# Fitting a minibinder to a Flavobacterium GreAB protein

The site on this target, transcription elongation factor GreAB from an unclassified Flavobacterium, posed a problem of mixed chemistry. Nonpolar side chains, which tend to favor burial, lay among lysines, whose charged tips need water or a polar partner. An 87-residue helical minibinder had to accommodate both.

Target sequence, possibly a single domain: MKPIVKQTDYSIITNIIQSLPYYKKTKEVELMLEELKKAYIIPDDDIKADIIQMYSRFEVEDVDSKKTFTLSITPPEMADFKEKKISIFSPLAVGLFGYGKGMTVEWMLPGGFKKLYIKSVFLQQAVK

Starting binder: SEELERFLEEVKEAIRLFVKNQTEQGGEVSEFDIKEIMMDRFGLYVAFKNEDDDDDDDEDDDELFDRYGDIFEDMFEEVMEKLRRLQ

The predicted pose of the binder on its target:
């Protein structure tokens, strides 16, 4: 299955990566580039809100433990632990970006392989 | 708890190794770099940690991230103070 990424997000992510200094091009950055190469890049107006995008808030379930948690994905500089905002280049974000409600994603995370079920997705607009 | 203490030591070790590698390569270590390492590790720990006797089974994820957020901030200040001493 291939991720679905809107044109604007593709441009934002690739611009961020191009601006990174050499020592900031981590394994997760490389994995994100690989996912973007596989992705269906579609016009912004065509993407549904139930696909995880930049600024999405989503609820995900660990299939094995049944534990759920709610996160949102942001550019790196907007990440915030207490607000549950994770960077687009975090290990979880790289695996989930471009997938949507009702899908189960299998992803190798630090600490082991995980199966994550996407229960809900809401798109939030960036606010200053 | 012994699990939390082990986790916190693992985070500190990851930070120490990052700083060592950057120094050996002539790179700089910023406050943002430290927060990024901590964010990734704390996020995964909170999301996937085993529930044990130390945790309240009724605690929702907002309460959990708030509680571990306080621990995050304490560790961040500790790490940054130590890094300033190395300069």
């Amino acid at each position: 299955m291939k991720p679905i990424v809107k044109q604007t997000d593709y441009s934002i992510i690739t611009n961020i990566i191009q601006s990174l200094p050499y020592y900031k091009k981590t394994k997760e950055v490389e994995l994100m580039l690989e996912e973007l190469k596989k992705a269906y890049i579609i016009p912004d107006d065509d993407i549904k809100a139930d696909i995880i995008q930049m600024y999405s808030r989503f609820e995900v379930e660990d299939v094995d433990s049944k534990k759920t948690f709610t996160l949102s994905i942001t550019p790196p500089e907007m990440a915030d632990f207490k607000e549950k905002k994770i960077s687009i280049f975090s290990p979880l974000a790289v695996g989930l970006f471009g997938y949507g409600k009702g899908m189960t994603v299998e992803w190798m995370l630090p600490g082991g392989f995980k199966k994550l079920y996407i229960k809900s997705v809401f798109l939030q607009q960036a606010v200053k | 708890s012994e699990e939390l203490e082990r986790f916190l030591e693992e985070v500190k070790e990851a930070i120490r190794l990052f700083v060592k590698n950057q120094t050996e390569q002539g790179g700089e270590v910023s406050e943002f770099d430290i927060k990024e390492i901590m964010m990734d590790r704390f996020g995964l720990y909170v999301a996937f940690k085993n529930e044990d006797d130390d945790d309240d089974d009724d605690e929702d994820d907002d309460e959990l991230f708030d509680r571990y957020g306080d621990i995050f901030e304490d560790m961040f200040e500790e790490v940054m103070e130590k890094l300033r001493r190395l300069q």

Every structure and effect on binding described here came from computation, not experiment.

At the start, the binder's second helix lay against nonpolar target residues including F69, F81, L92 and L109, while its third offered acidic side chains to target K82 and K84. Each round altered the working design, the best sequence up to that point. Replacements always refer to the binder.

## Round 1: E51R

Binder E51, in a loop, had no steady contact with the target. Introduced into the working design, E51R produced a loss in predicted binding and was dropped. The arginine lay against target K67, and bringing two positive charges together may have been the cost.

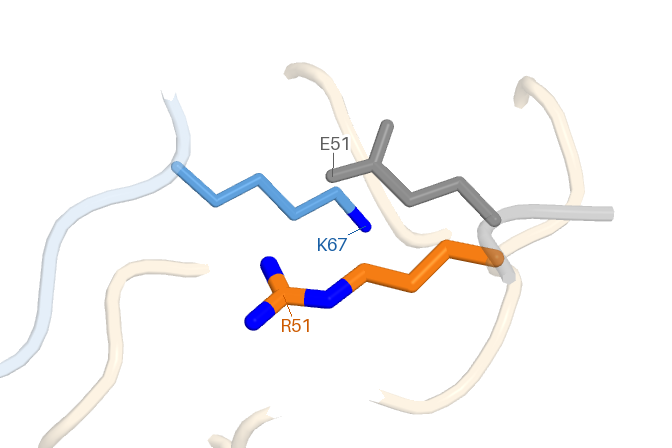
E51R near target K67, with the old side chain gray, the new one orange and target residues blue. Dashes in these pictures mark polar contacts in a single prediction; only those that persist from model to model count as bonds in the text.

## Round 2: F42H and L64N

Binder F42, in helix 2, rested on target F81, and binder L64, in helix 3, grazed target K67. Predicted affinity following F42H and L64N decreased sharply. No reliable binding arrangement emerged. Both replacements made nonpolar positions more polar, and either could have been responsible.

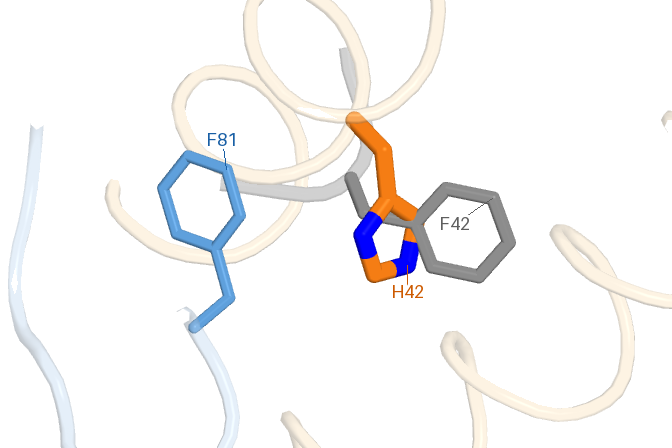
F42H beside target F81.

## Round 3: A47M

Here A47M was examined, at a helix 2 alanine that touched target F69. Predicted binding was enhanced, and the variant became the working design.

The methionine kept that contact and also reached target L71 and L92. Its long, flexible side chain probably filled nonpolar space beyond the reach of a methyl group. Binder F65 gained contact with target F69 as binder F48 lost it, and binder V46 gave up a backbone hydrogen bond to target K67.

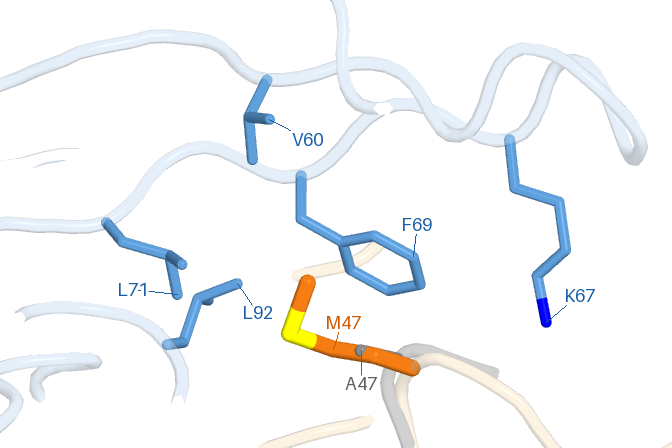
A47M among target V60, K67, F69, L71 and L92.

## Round 4: M47F and F72Y

Binder M47 now lay against target F69, L71 and L92, while binder F72, in helix 3, brushed target F81. Introduced together, M47F and F72Y produced a loss in predicted binding, so methionine stayed.

The new phenylalanine reached target V60 and L116 but left L71, and the tyrosine made no lasting contact. Binder F48 lost touch with target D62 and L116. A rigid ring at 47 may have crowded its neighbor, although the two replacements could not be separated.

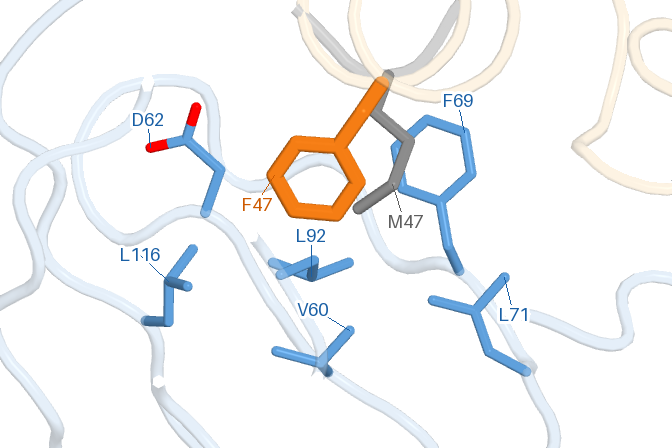
M47F among target V60, D62, F69, L71, L92 and L116.

## Round 5: D62Y

Binder D62, in helix 3, formed a salt bridge with target K84. Modelled affinity following D62Y decreased greatly, and the complex could not be placed with confidence. Tyrosine removed the charge and added bulk, either of which might have disturbed this lysine-rich edge.

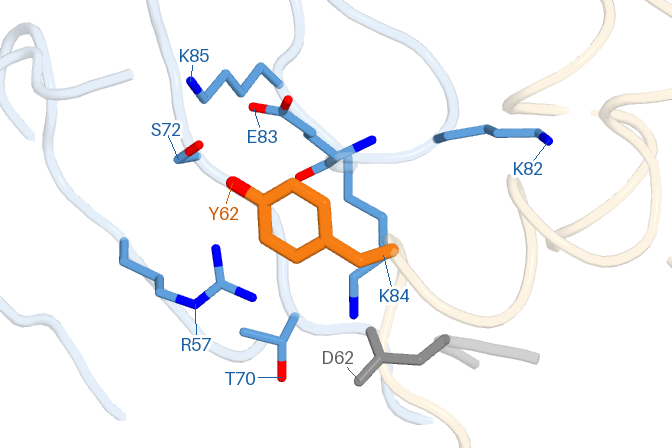
D62Y near target K82, E83 and K84, with the variant overlaid on the earlier design.

## Round 6: F32I and D62G

Here F32I and D62G were examined. Binder F32, in helix 2, covered target P76 and E77, and binder D62 paired with target K84. Predicted binding was severely diminished, with no dependable model of the complex. The pair removed both an aromatic ring and a salt bridge, and glycine may also have loosened the helix.

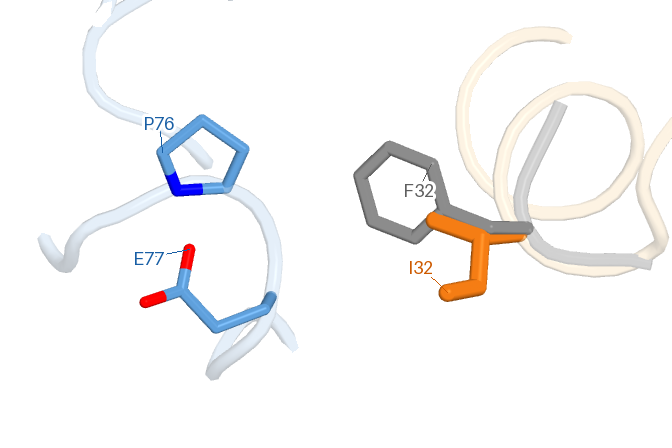
F32I beside target P76 and E77, with the variant overlaid on the earlier design.

## Round 7: F65D

Binder F65, in helix 3, nestled against target F69, F81 and K84. Introduced into the working design, F65D produced a large loss in predicted binding.

The aspartate found no steady partner, and the binder shifted. Its F32 and M39 lost contacts around target P76, E77 and A79, while its F7 met target P110 and G111. A short, charged group was probably a poor substitute for a ring among aromatic neighbors.

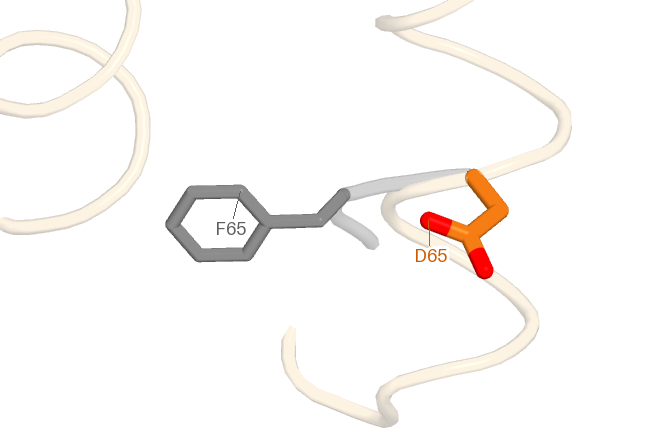
F65D, with the earlier binder overlaid on the variant and no target residue close enough to draw.

## Round 8: Q25N

Binder Q25, in helix 1, only skimmed target Y22 and Y23. Predicted affinity following Q25N was maintained, and the working design kept glutamine. The shorter amide made no steady contact, suggesting that the original touch had contributed little.

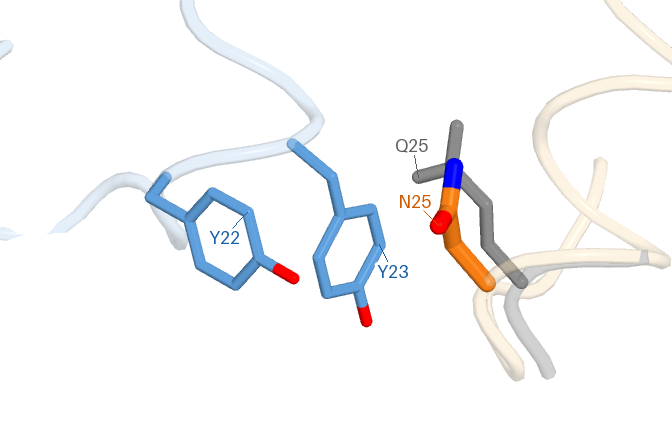
Q25N near target Y22 and Y23.

## Round 9: Q22W and L44I

Here Q22W and L44I were examined. Binder Q22, in helix 1, leaned on target Y23, and binder L44, in helix 2, met target P91, L109 and P110. Predicted binding was greatly diminished, and no trustworthy arrangement was found. Tryptophan's bulk or isoleucine's branching near the backbone could have spoiled the fit.

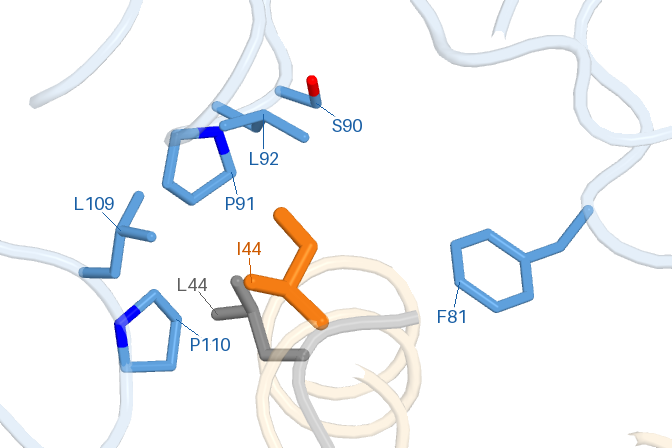
L44I among target F81, S90, P91, L92, L109 and P110.

## Round 10: V46N and L64M

Binder V46, in helix 2, lightly touched target F69 and F81, and binder L64 now grazed target F69. Introduced together, V46N and L64M produced a large loss in predicted binding.

Neither new side chain held a contact, and the binder moved much as in round 7. The slight original contacts did not explain so large an effect. These residues may have supported the binder's own fold.

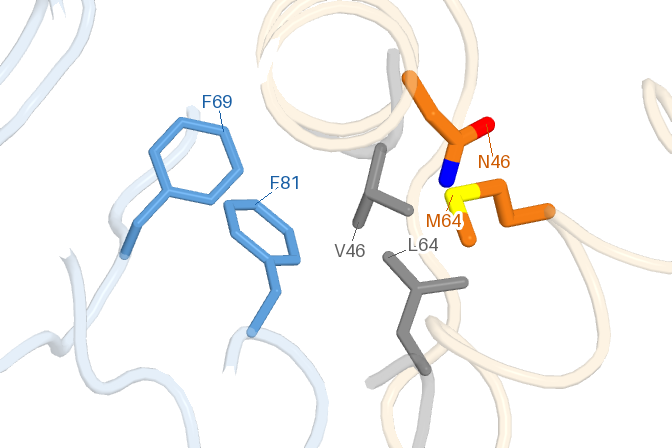
V46N and L64M near target F69 and F81.

## Round 11: E28Q

Binder E28, in a loop, made glancing contact with target Y23. Computed affinity following E28Q was maintained, and the replacement was not kept. Glutamine touched the tyrosine just as lightly, so the charge seemed unimportant here. Elsewhere, binder D61 lost its close packing against target K84.

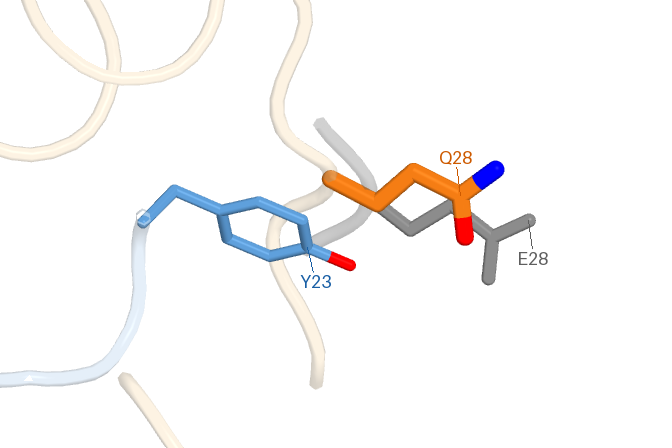
E28Q beside target Y23.

## Round 12: F65E

Here F65E was examined, at the ring lying against target F69, F81 and K84. Predicted binding was sharply diminished.

The glutamate merely brushed target K82, and the binder again slid from target P76, E77 and A79. New polar contacts, including one between binder D40 and target S90, did not compensate. Both acids had now fared poorly despite nearby lysines, which suggested that this position needed nonpolar surface.

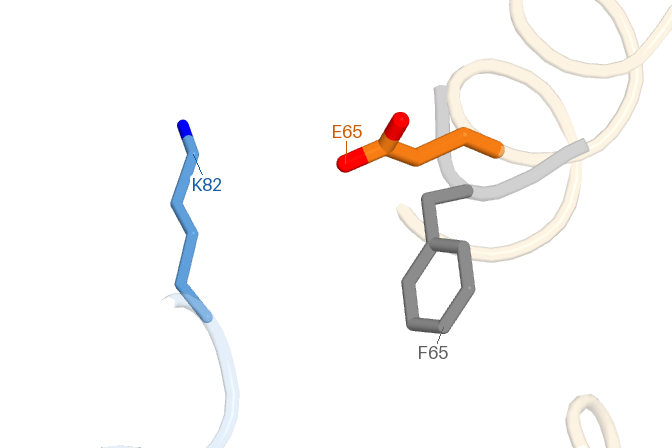
F65E near target K82, with the earlier binder overlaid on the variant.

## Round 13: Q22D

Binder Q22 still rested on target Y23. Introduced into the working design, Q22D produced a large loss in predicted binding and left the binder's placement uncertain. A short, charged side chain may have suited the tyrosine ring less than glutamine did, although that contact hardly explained the size of the loss.

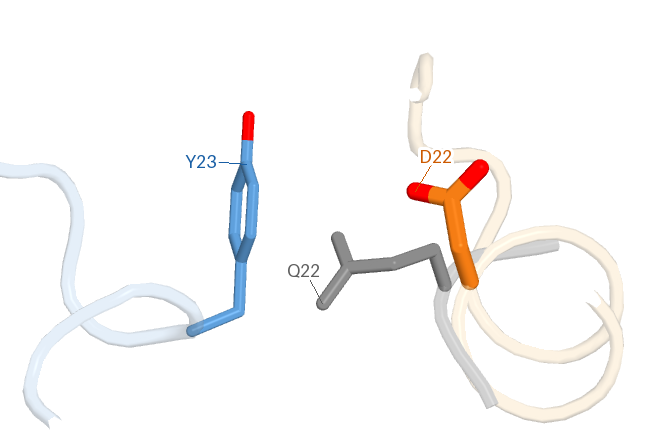
Q22D beside target Y23, with the variant overlaid on the earlier design.

## Round 14: D62E and G69Q

Binder D62 bridged to target K84, while binder G69, also in helix 3, lay just within reach of target F81 and K82. Predicted affinity following D62E and G69Q decreased steeply, and no convincing complex formed in the model. The charge was preserved, so the acid's extra length or crowding at position 69 may have been the cause.

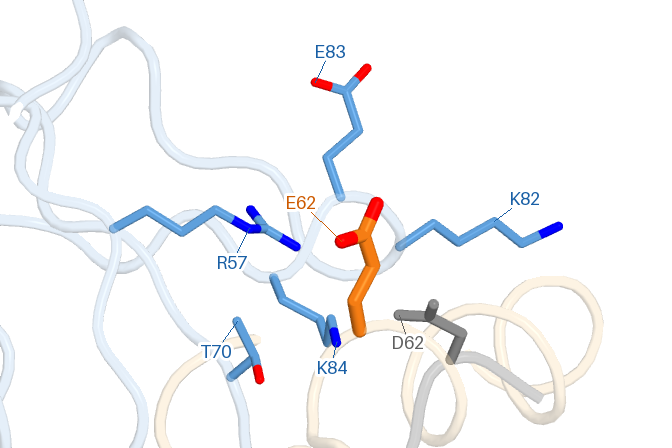
D62E near target K82, E83 and K84, with the variant overlaid on the earlier design.

## Round 15: F48V and F65E

Here F48V and F65E were examined. Binder F48, in helix 2, contacted target D62, L109, K114 and L116, and binder F65 met target F69, F81 and K84. Predicted binding was greatly diminished, with no reliable placement. F65E alone had already caused a large predicted loss, so the effect of valine remained unknown.

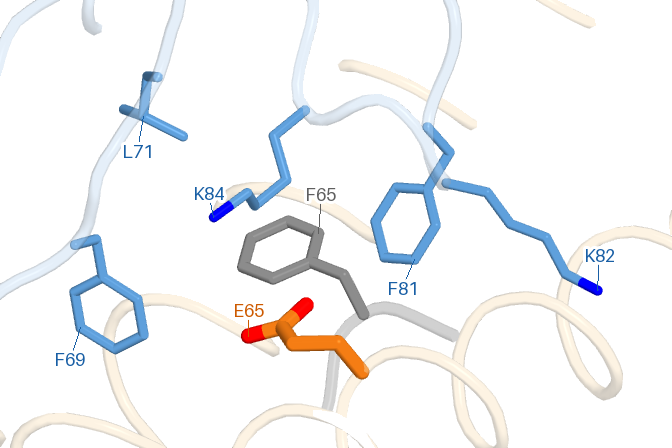
F65E among target F69, L71, F81, K82 and K84, with the variant overlaid on the earlier design.

## Round 16: Q25N and G43F

Binder Q25 skimmed target Y22 and Y23, and binder G43, in helix 2, made only marginal contact with target F81. Introduced together, Q25N and G43F produced a gain in predicted binding, and both entered the working design.

The asparagine only grazed target Y22, but the phenylalanine settled against target L71, F81, K84, K85 and I86. Binder L44 and F48 also reached target L92, and binder E36 formed a salt bridge with target K24. Since Q25N alone had been neutral, G43F probably supplied the gain by filling space that glycine had left empty.

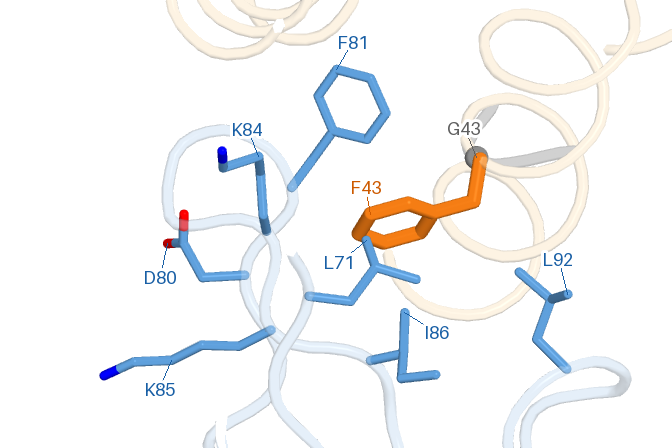
G43F among target L71, D80, F81, K84, K85, I86 and L92.

## Round 17: D61E

Binder D61, in helix 3, lay against target F69 and K84, formed a salt bridge with that lysine and hydrogen-bonded to the backbone of target T70. Predicted affinity following D61E was maintained, and aspartate was kept. Glutamate reproduced these interactions, suggesting room for either acid, although binder D66 lost its salt bridge with target K82.

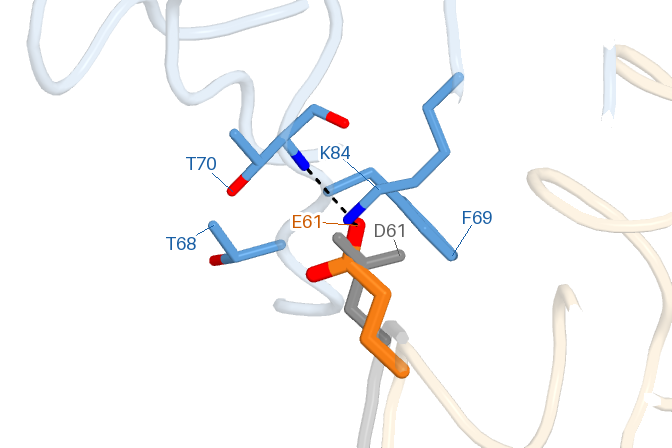
D61E among target T68, F69, T70 and K84.

## What the target wants from a binder

The best design came from round 16 and carried Q25N, G43F and A47M. Its interface was modelled with confidence, and its predicted binding was far better than that of the starting binder.

Final binder: SEELERFLEEVKEAIRLFVKNQTENGGEVSEFDIKEIMMDRFFLYVMFKNEDDDDDDDEDDDELFDRYGDIFEDMFEEVMEKLRRLQ

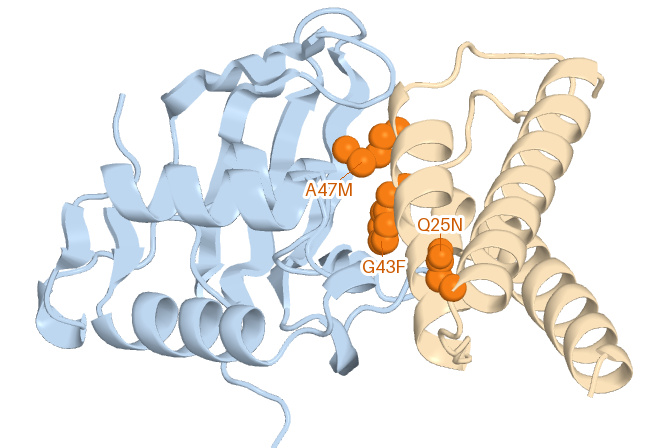
The final complex, with the target pale blue, the binder pale orange and side chains that differ from the start shown as orange spheres.

The predictions favored a well-filled nonpolar center over target F69, L71, F81, I86 and L92. The binder supplied it with an aromatic ring at 43, a flexible methionine at 47 and phenylalanine at 65. Binder F32, M39, F42, L44 and F48 extended this surface, although none was tested alone.

Around that center, the models paired binder acids with target lysines: D33 and E36 with K24, D61 and D62 with K84, and D66, D70 and E73 with K82. Binder position 61 accepted either acid, whereas every variant lacking aspartate at 62 or glutamine at 22 fared much worse, some with a second replacement present. Positions 25 and 28 tolerated conservative changes.

The predictions argued against an acid at binder position 65, arginine at 51 beside target K67, and tyrosine at 62. They favored adding nonpolar bulk where small residues faced unfilled space, while preserving the charged pairs at the rim.